# Charge and Shape at the Surface of a Knr4/Smi1-like Protein

The chemical problem was a surface that mixed acidic side chains with aromatic and other nonpolar ones. Charged groups give up favorable contact with water when a partner covers them, whereas nonpolar groups benefit from being covered, and a binder had to accommodate both. The target was a bacterial Knr4/Smi1-like domain-containing protein, and the binder was a helical miniprotein of 80 residues.

Target sequence: MREIFEKYRLPKAYIDFLHKNKNGISQALFNAKDCKNYDGGAFYDLWNEDMLLEETFSDGPNYQIPLNIIDEIVIDSHEPSFFDEQMVKNMFAIGLSDSGFLCFNPHDNSLCVLHSDGFLTTIAPSFEFFINNIKRQ

Starting binder: LKRLVARARVMFEEMDDELWNLFSEEEKEVILEARFLIESGDDDDDVHLSPKFEMEFKIVLIAWEGRRRRLERRRRRRRQ

Folding the sequences together gives this model.
Amino acid sequence: MREIFEKYRLPKAYIDFLHKNKNGISQALFNAKDCKNYDGGAFYDLWNEDMLLEETFSDGPNYQIPLNIIDEIVIDSHEPSFFDEQMVKNMFAIGLSDSGFLCFNPHDNSLCVLHSDGFLTTIAPSFEFFINNIKRQ
Amino acid sequence: LKRLVARARVMFEEMDDELWNLFSEEEKEVILEARFLIESGDDDDDVHLSPKFEMEFKIVLIAWEGRRRRLERRRRRRRQ
Repeated sequence: MREIFEKYRLPKAYIDFLHKNKNGISQALFNAKDCKNYDGGAFYDLWNEDMLLEETFSDGPNYQIPLNIIDEIVIDSHEPSFFDEQMVKNMFAIGLSDSGFLCFNPHDNSLCVLHSDGFLTTIAPSFEFFINNIKRQ
Repeated sequence: LKRLVARARVMFEEMDDELWNLFSEEEKEVILEARFLIESGDDDDDVHLSPKFEMEFKIVLIAWEGRRRRLERRRRRRRQ
């Protein structure tokens, strides 16, 4: 894990989370619009270390987003986007939403969802902000 | 788990041959195993998925949603 933390320059708040939460978190509720307005919240799963390292489809560890799930969708996108395939390859996935992969943006470590239709949505400015503002089920 | 089972049942009902052919053999195996586990119980409260398989199946559900939407857009274009 140390080599992975260094390679992806993972934030300390996330590393601390992994050490403190050996079982991850299932179905955490978080509202991306600053937590004042709860009506727009979504559910997120946060993986533990074993889940991160597991190779679910023999295509590499789960923290690497499988491009075959996303590539077909991006071809049909009609919106201008600065998102690209190389950026997705450098993303570190930490879990799931209902519609995509919860991951760190490699440029600034903001927390985002790469959706199944190819859109990238920033949901929190940092993991520290996210983890301090979830509701556990 | 109930939300996951509800999403799974929608996928099972809406799967057609064209959509099915977009999945890899490994993904198909996950779908078939999930269907077996979910439909073998007496009711939804009896469904038990291991944490590993649950994660695997959630990833397949994400793929299904994206592929279904793409296929729907293609079908609308063909009808026009």

Every structure and binding effect described here was computed, and none was measured.

At the start, the binder's first helix brought R3 and R7 to target D98, and its third helix touched target F57. Its fourth helix ran across target W47, F57 and L96, past the loop holding S99 and G100, and on to the acidic E72 and D76. A script chose the changes, and each candidate was compared with its parent, the best design up to that point.

## 1. E26->D

The first candidate carried E26->D and ranked about level with its parent. Binder E26, in the third helix, had rested against target F57, and the shorter aspartate hardly reached the ring. Binder E54 also came near the like-charged target D45. Neither difference seemed to matter much, and the parent stayed.

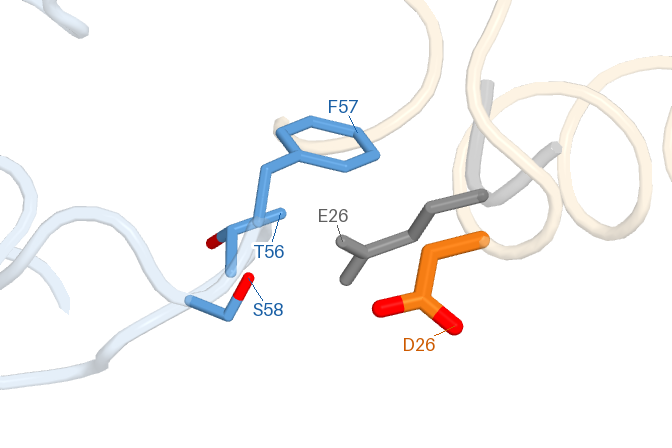
E26->D is shown near target T56, F57 and S58, with the old side chain in gray, the new one in orange and target residues in blue. Each close-up shows one of several predicted models, with close polar atoms joined by dashes; only those that persist from model to model count as bonds in the text.

## 2. L1->M

With L1->M, the modelled interaction got stronger. Neither leucine nor methionine, at the binder's N-terminal tip, made a lasting contact with the target, so the contacts did not explain the gain. This candidate became the parent.

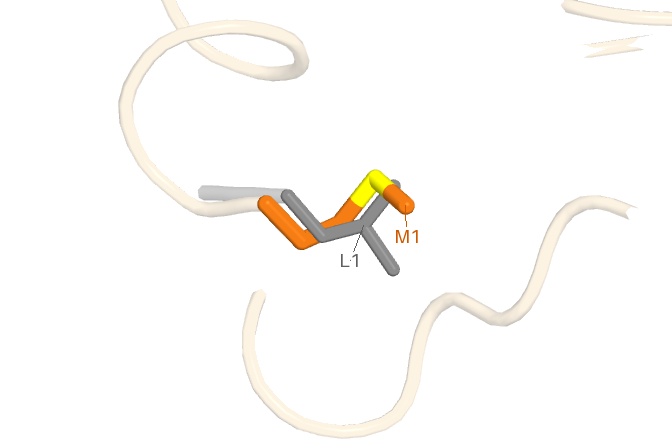
L1->M is shown with no target residue close enough to be drawn.

## 3. I62->S

I62->S was predicted to weaken binding greatly. In the fourth helix, the isoleucine had lain against target S99, G100 and S116. Serine replaced that packing with hydrogen bonds to the G100 backbone and to S116, while binder I59 lost touch with target T56 and F101. The likely lesson was that hydrogen bonds, which water can also supply, were poor compensation for nonpolar packing here. The isoleucine was retained.

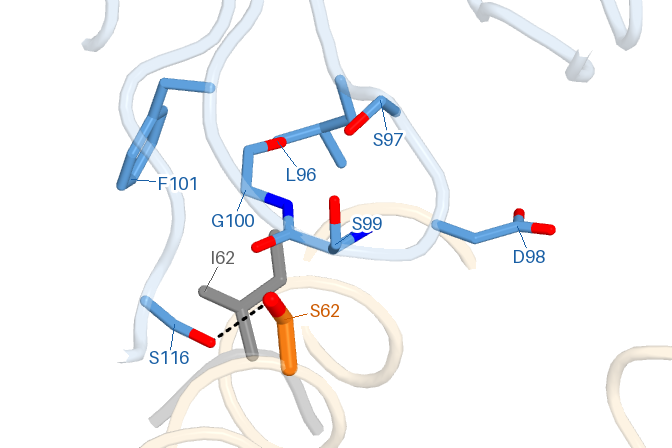
I62->S is shown beside target S99, G100, F101 and S116.

## 4. R7->K

R7->K left the ranking essentially unchanged. The first-helix arginine had lain against target D98, formed a salt bridge with it and hydrogen-bonded to its backbone. Lysine kept only the backbone bond, which suggested that this particular salt bridge was dispensable. The change was not carried forward.

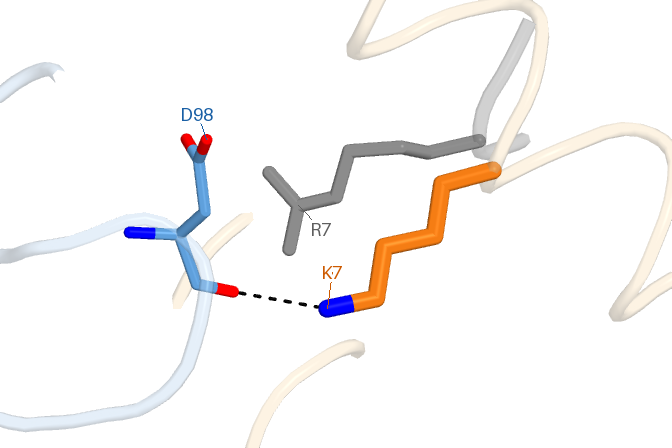
R7->K is shown next to target D98.

## 5. R77->G

The candidate with R77->G tied, near enough, with the parent. Position 77 lay toward the end of the fourth helix, and neither residue engaged the target consistently. Glycine usually destabilizes a helix, but no cost was apparent so near the terminus. The parent stood.

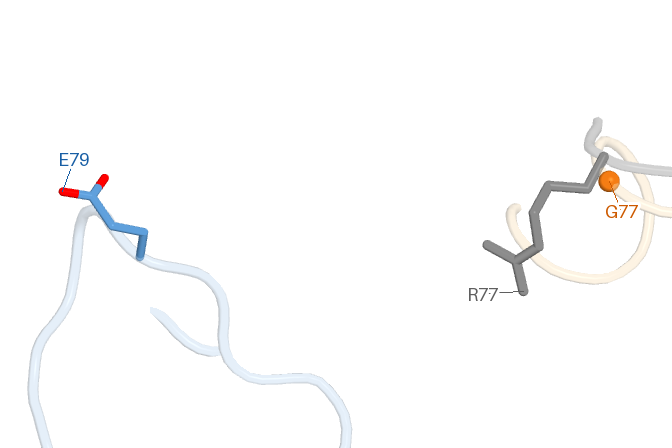
R77->G is shown with target E79.

## 6. K52->H

K52->H made little difference to predicted binding. The lysine, early in the fourth helix, had packed against target E54 and formed a salt bridge with it. Histidine offered a hydrogen bond instead, and binder E56 picked up contact with target F57. A full positive charge appeared unnecessary here, though the lysine remained.

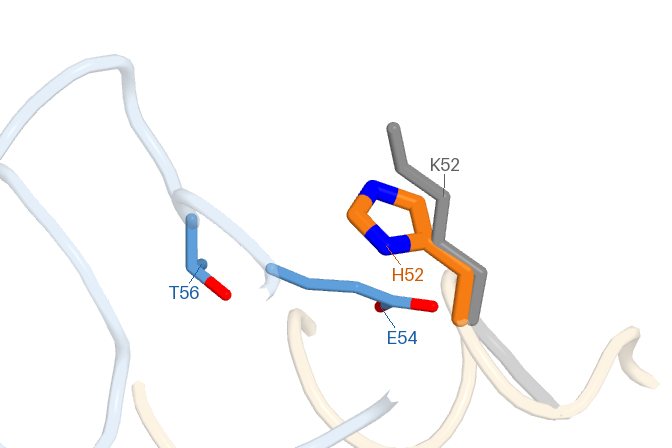
K52->H is shown near target E54 and T56.

## 7. R67->N

After R67->N, the modelled interaction was about as strong as before. The fourth-helix arginine had paired with target E72, whereas the short, neutral asparagine found no regular partner. The salt bridge from binder K52 to target E54 also vanished, while the backbone of binder I62 gained a hydrogen bond to target S116. Exposed ion pairs often contribute little because water competes for both charges, which may have applied here. The parent was kept.

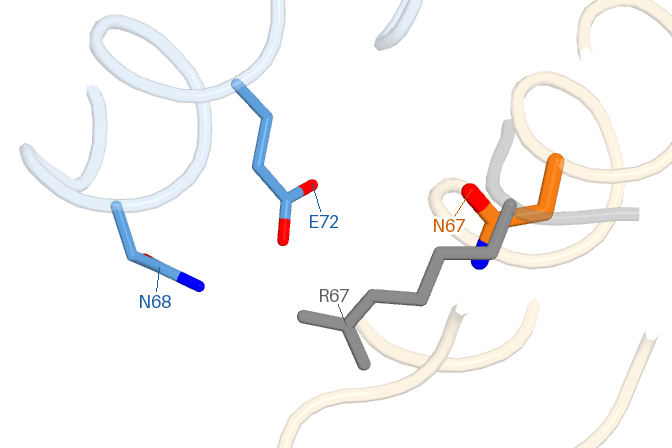
R67->N is shown near target N68 and E72.

## 8. R7->E and I62->R

Together, R7->E and I62->R ranked far worse. No reliable bound arrangement emerged, so there were no new contacts to read. Glutamate might have been repelled by target D98, the former partner of binder R7, and arginine might have been too large and charged for the isoleucine's place against target S99, G100 and S116. The blame could not be divided, and both were discarded.

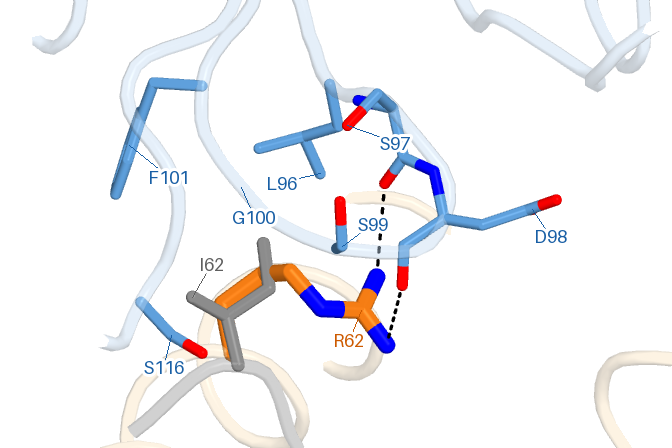
I62->R is shown with the target stretch from L96 to F101, and S116.

## 9. E56->K

E56->K neither strengthened nor weakened predicted binding appreciably. The fourth-helix glutamate had touched target T56, and lysine touched both T56 and F57. Since reversing the charge had so little effect, the contact probably came from the carbon stem that both side chains share. The parent continued unchanged.

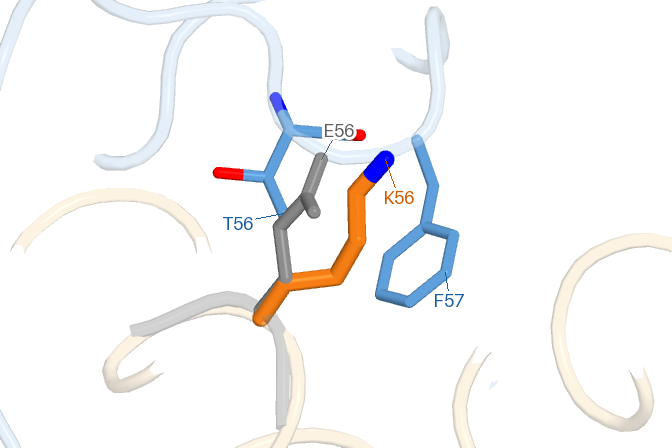
E56->K is shown beside target T56 and F57.

## 10. R3->H and M55->K

The pairing of R3->H and M55->K was inferior by the score. Binder R3 had hydrogen-bonded to target Q27, leaned on F43 and formed a salt bridge with D98; histidine only touched and hydrogen-bonded to D98.

In the fourth helix, lysine kept the methionine's contacts with target W47, M51 and N62. It added a hydrogen bond to the M51 backbone and took over the salt bridge to target E54 from binder K52. Either the loss of arginine or a charge beside nonpolar residues could have been responsible. Neither change was kept.

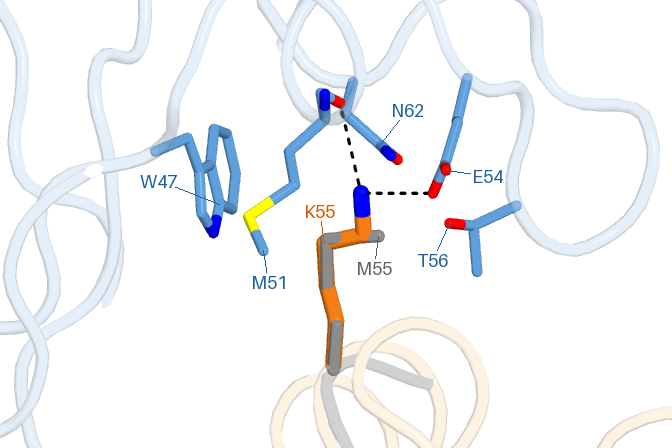
M55->K is shown among target W47, M51, E54, T56 and N62.

## 11. I62->V

I62->V was predicted to strengthen binding. Valine kept the isoleucine's packing against target S99 and G100 and added F101, although binder I59 gave up its own contact with that ring. The binder backbone at positions 62 and 66 now hydrogen-bonded to target S116, and binder R69 reached target D117.

Valine is branched and nonpolar like isoleucine but one carbon smaller, so it plausibly let the helix settle closer without sacrificing packing. This candidate became the parent.

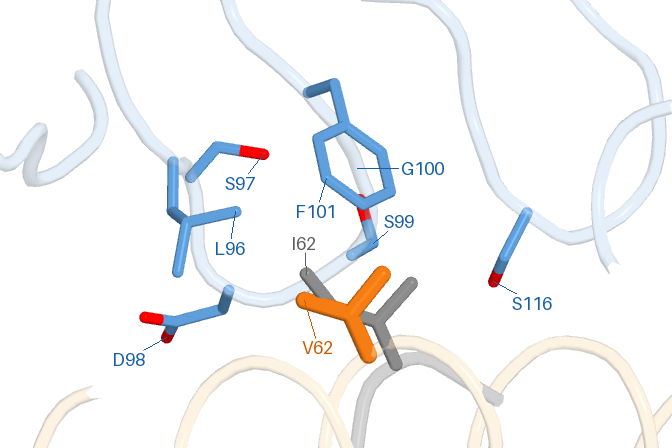
I62->V is shown against target S99, G100, F101 and S116.

## 12. K58->Y

The modelled interaction got weaker with K58->Y. The fourth-helix lysine had formed a salt bridge with target D45, whereas tyrosine merely lay against D45 and L96. Binder V62 also lost target F101, and binder R69 lost a salt bridge to target D117. The missing charge may have mattered, or the bulky ring may have shifted the helix. The lysine stayed.

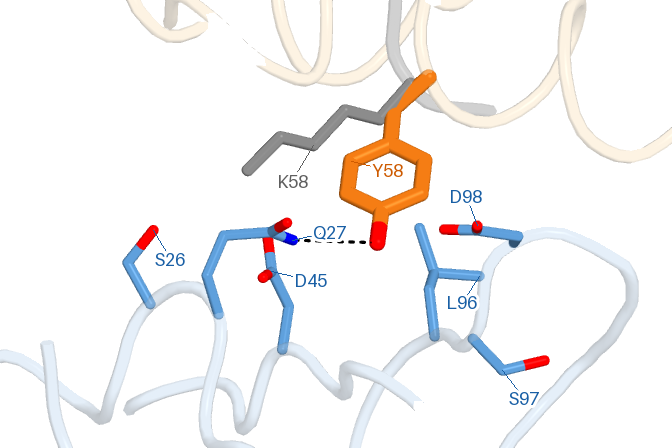
K58->Y is shown near target Q27, D45, L96 and D98.

## 13. E56->D

E56->D ranked much the same as the parent. Glutamate had by now been touching target T56 and F57; aspartate let go of F57 but added a hydrogen bond to T56. Target F57 also exchanged a contact with binder I59 for one with binder E27. Position 56 seemed tolerant of both length and charge, and the change was set aside.

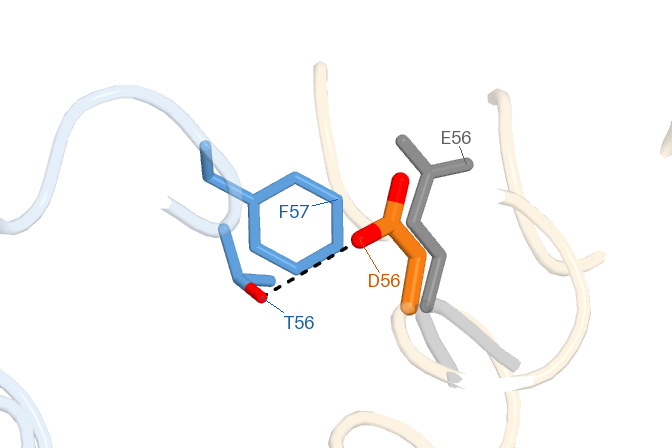
E56->D is shown beside target T56 and F57.

## 14. R3->M

On its own, R3->M was predicted to weaken binding. Methionine preserved the arginine's packing on target F43 but could form neither the salt bridge with D98 nor the hydrogen bond to Q27. A long nonpolar stem was apparently insufficient without the charged tip, and the arginine was retained.

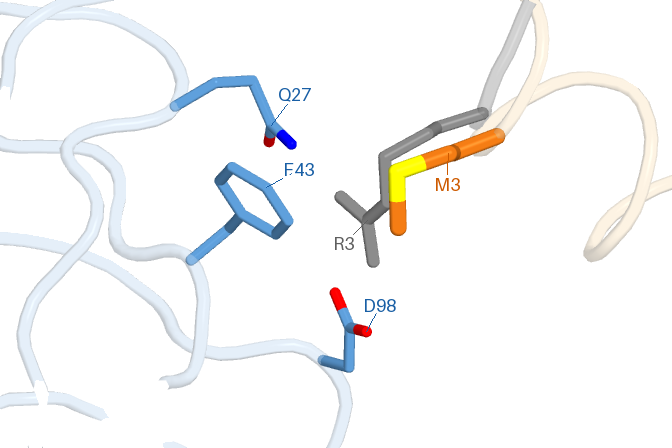
R3->M is shown with target Q27, F43 and D98.

## 15. E26->F

By the score, E26->F was roughly equal to the parent. Phenylalanine met target F57, as glutamate had, but neighboring binder V30 lost its contact with that ring. One nonpolar contact may simply have displaced another. The parent was unchanged.

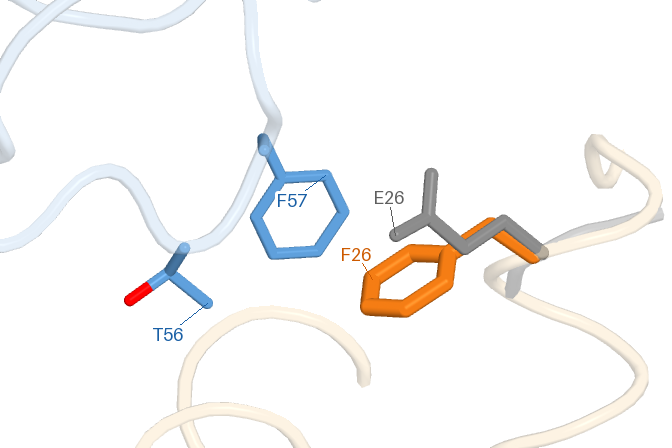
E26->F is shown next to target T56 and F57.

## 16. V62->Q

The candidate bearing V62->Q ranked worse. Glutamine kept the valine's contacts with target S99 and G100 and the backbone bond to S116. It lost F101, but touched D98 and hydrogen-bonded to the backbone of S97 and D98. As with serine, extra hydrogen bonds accompanied a poorer result, suggesting that a polar group was costly to bury here. Valine remained.

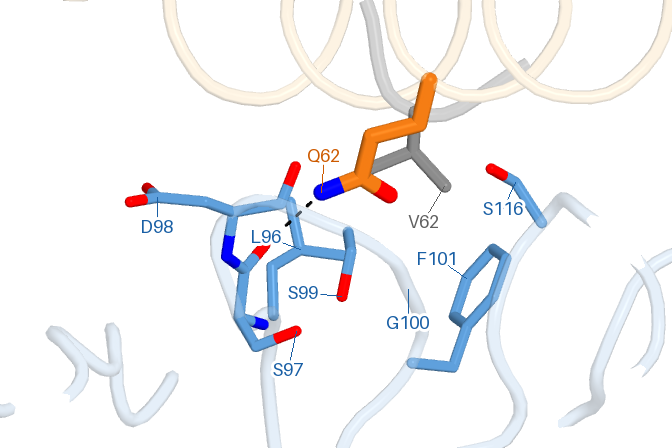
V62->Q is shown along the target stretch from S97 to F101, with S116.

## 17. K52->M and A63->L

Combining K52->M and A63->L gave a candidate that was superior by the score. Methionine gave up the lysine's salt bridge to target E54 and spread across D50, M51 and E54. Farther along the fourth helix, leucine reached target I69, where alanine had made no lasting contact.

Binder I59 also gained target W47, while binder R3 lost its hydrogen bond to target Q27 and binder V62 lost target F101. Broader nonpolar contact was a reasonable explanation, but neither change was tested alone. Both passed into the new parent.

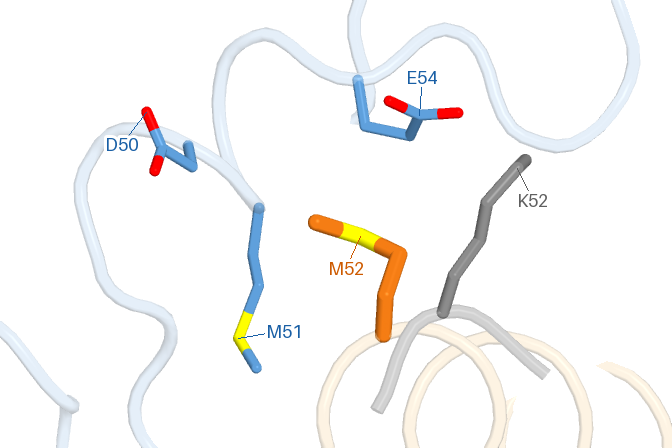
K52->M is shown against target D50, M51 and E54.

## 18. R3->V and M55->L

With R3->V and M55->L, the modelled interaction got weaker. Valine kept neither of the arginine's contacts, with target F43 and D98. Leucine held on to target W47 and M51 but lost the methionine's contact with E54, and binder I59 slipped off target W47. The earlier result with R3->M made position 3 a suspect, although the leucine's share was unknown. Both changes were dropped.

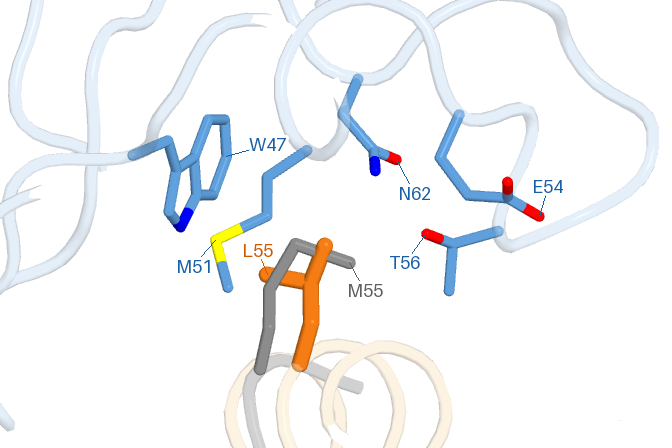
M55->L is shown among target W47, M51, E54, T56 and N62.

## What the predictions favored

The best design was candidate 17, carrying L1->M, K52->M, I62->V and A63->L. It ranked far better than the start, and its interface was predicted with confidence.

Final binder: MKRLVARARVMFEEMDDELWNLFSEEEKEVILEARFLIESGDDDDDVHLSPMFEMEFKIVLVLWEGRRRRLERRRRRRRQ

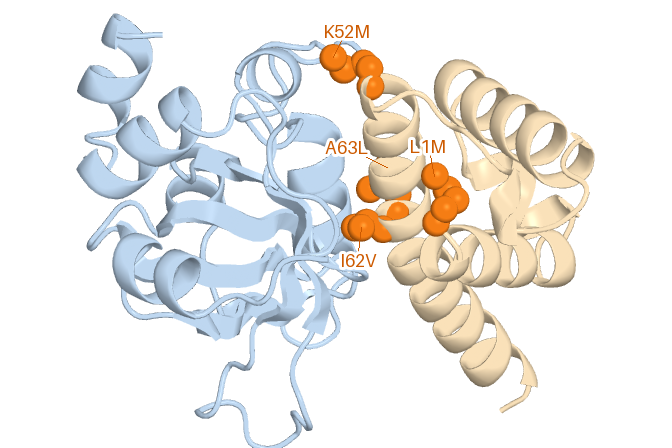
The final complex is shown with the target in pale blue, the binder in pale orange and the side chains that differ from the start as orange spheres.

The predictions favored a largely nonpolar face on the binder's fourth helix. Position 62 did best with a compact, branched side chain against target S99 and G100. Binder M55 and I59 covered the region around target W47, and binder V30, I59 and V60 met target F57, although only position 55 among these was varied, and never alone. Methionine at 52 and leucine at 63 were favored as a pair, extending that face toward target M51 and I69.

Positive charge was favored selectively: arginine at binder position 3, by target F43 and D98, and lysine at 58, by target D45. Position 7 accepted arginine or lysine. Binder R69 and R70 paired with target acids but went untested, while positions 26, 56, 67 and 77 tolerated the replacements tried.

The predictions argued against a polar side chain at binder position 62, tyrosine at 58 and the loss of arginine at 3. Above all, they argued against trading close nonpolar packing on the target's S99 and G100 loop for extra hydrogen bonds.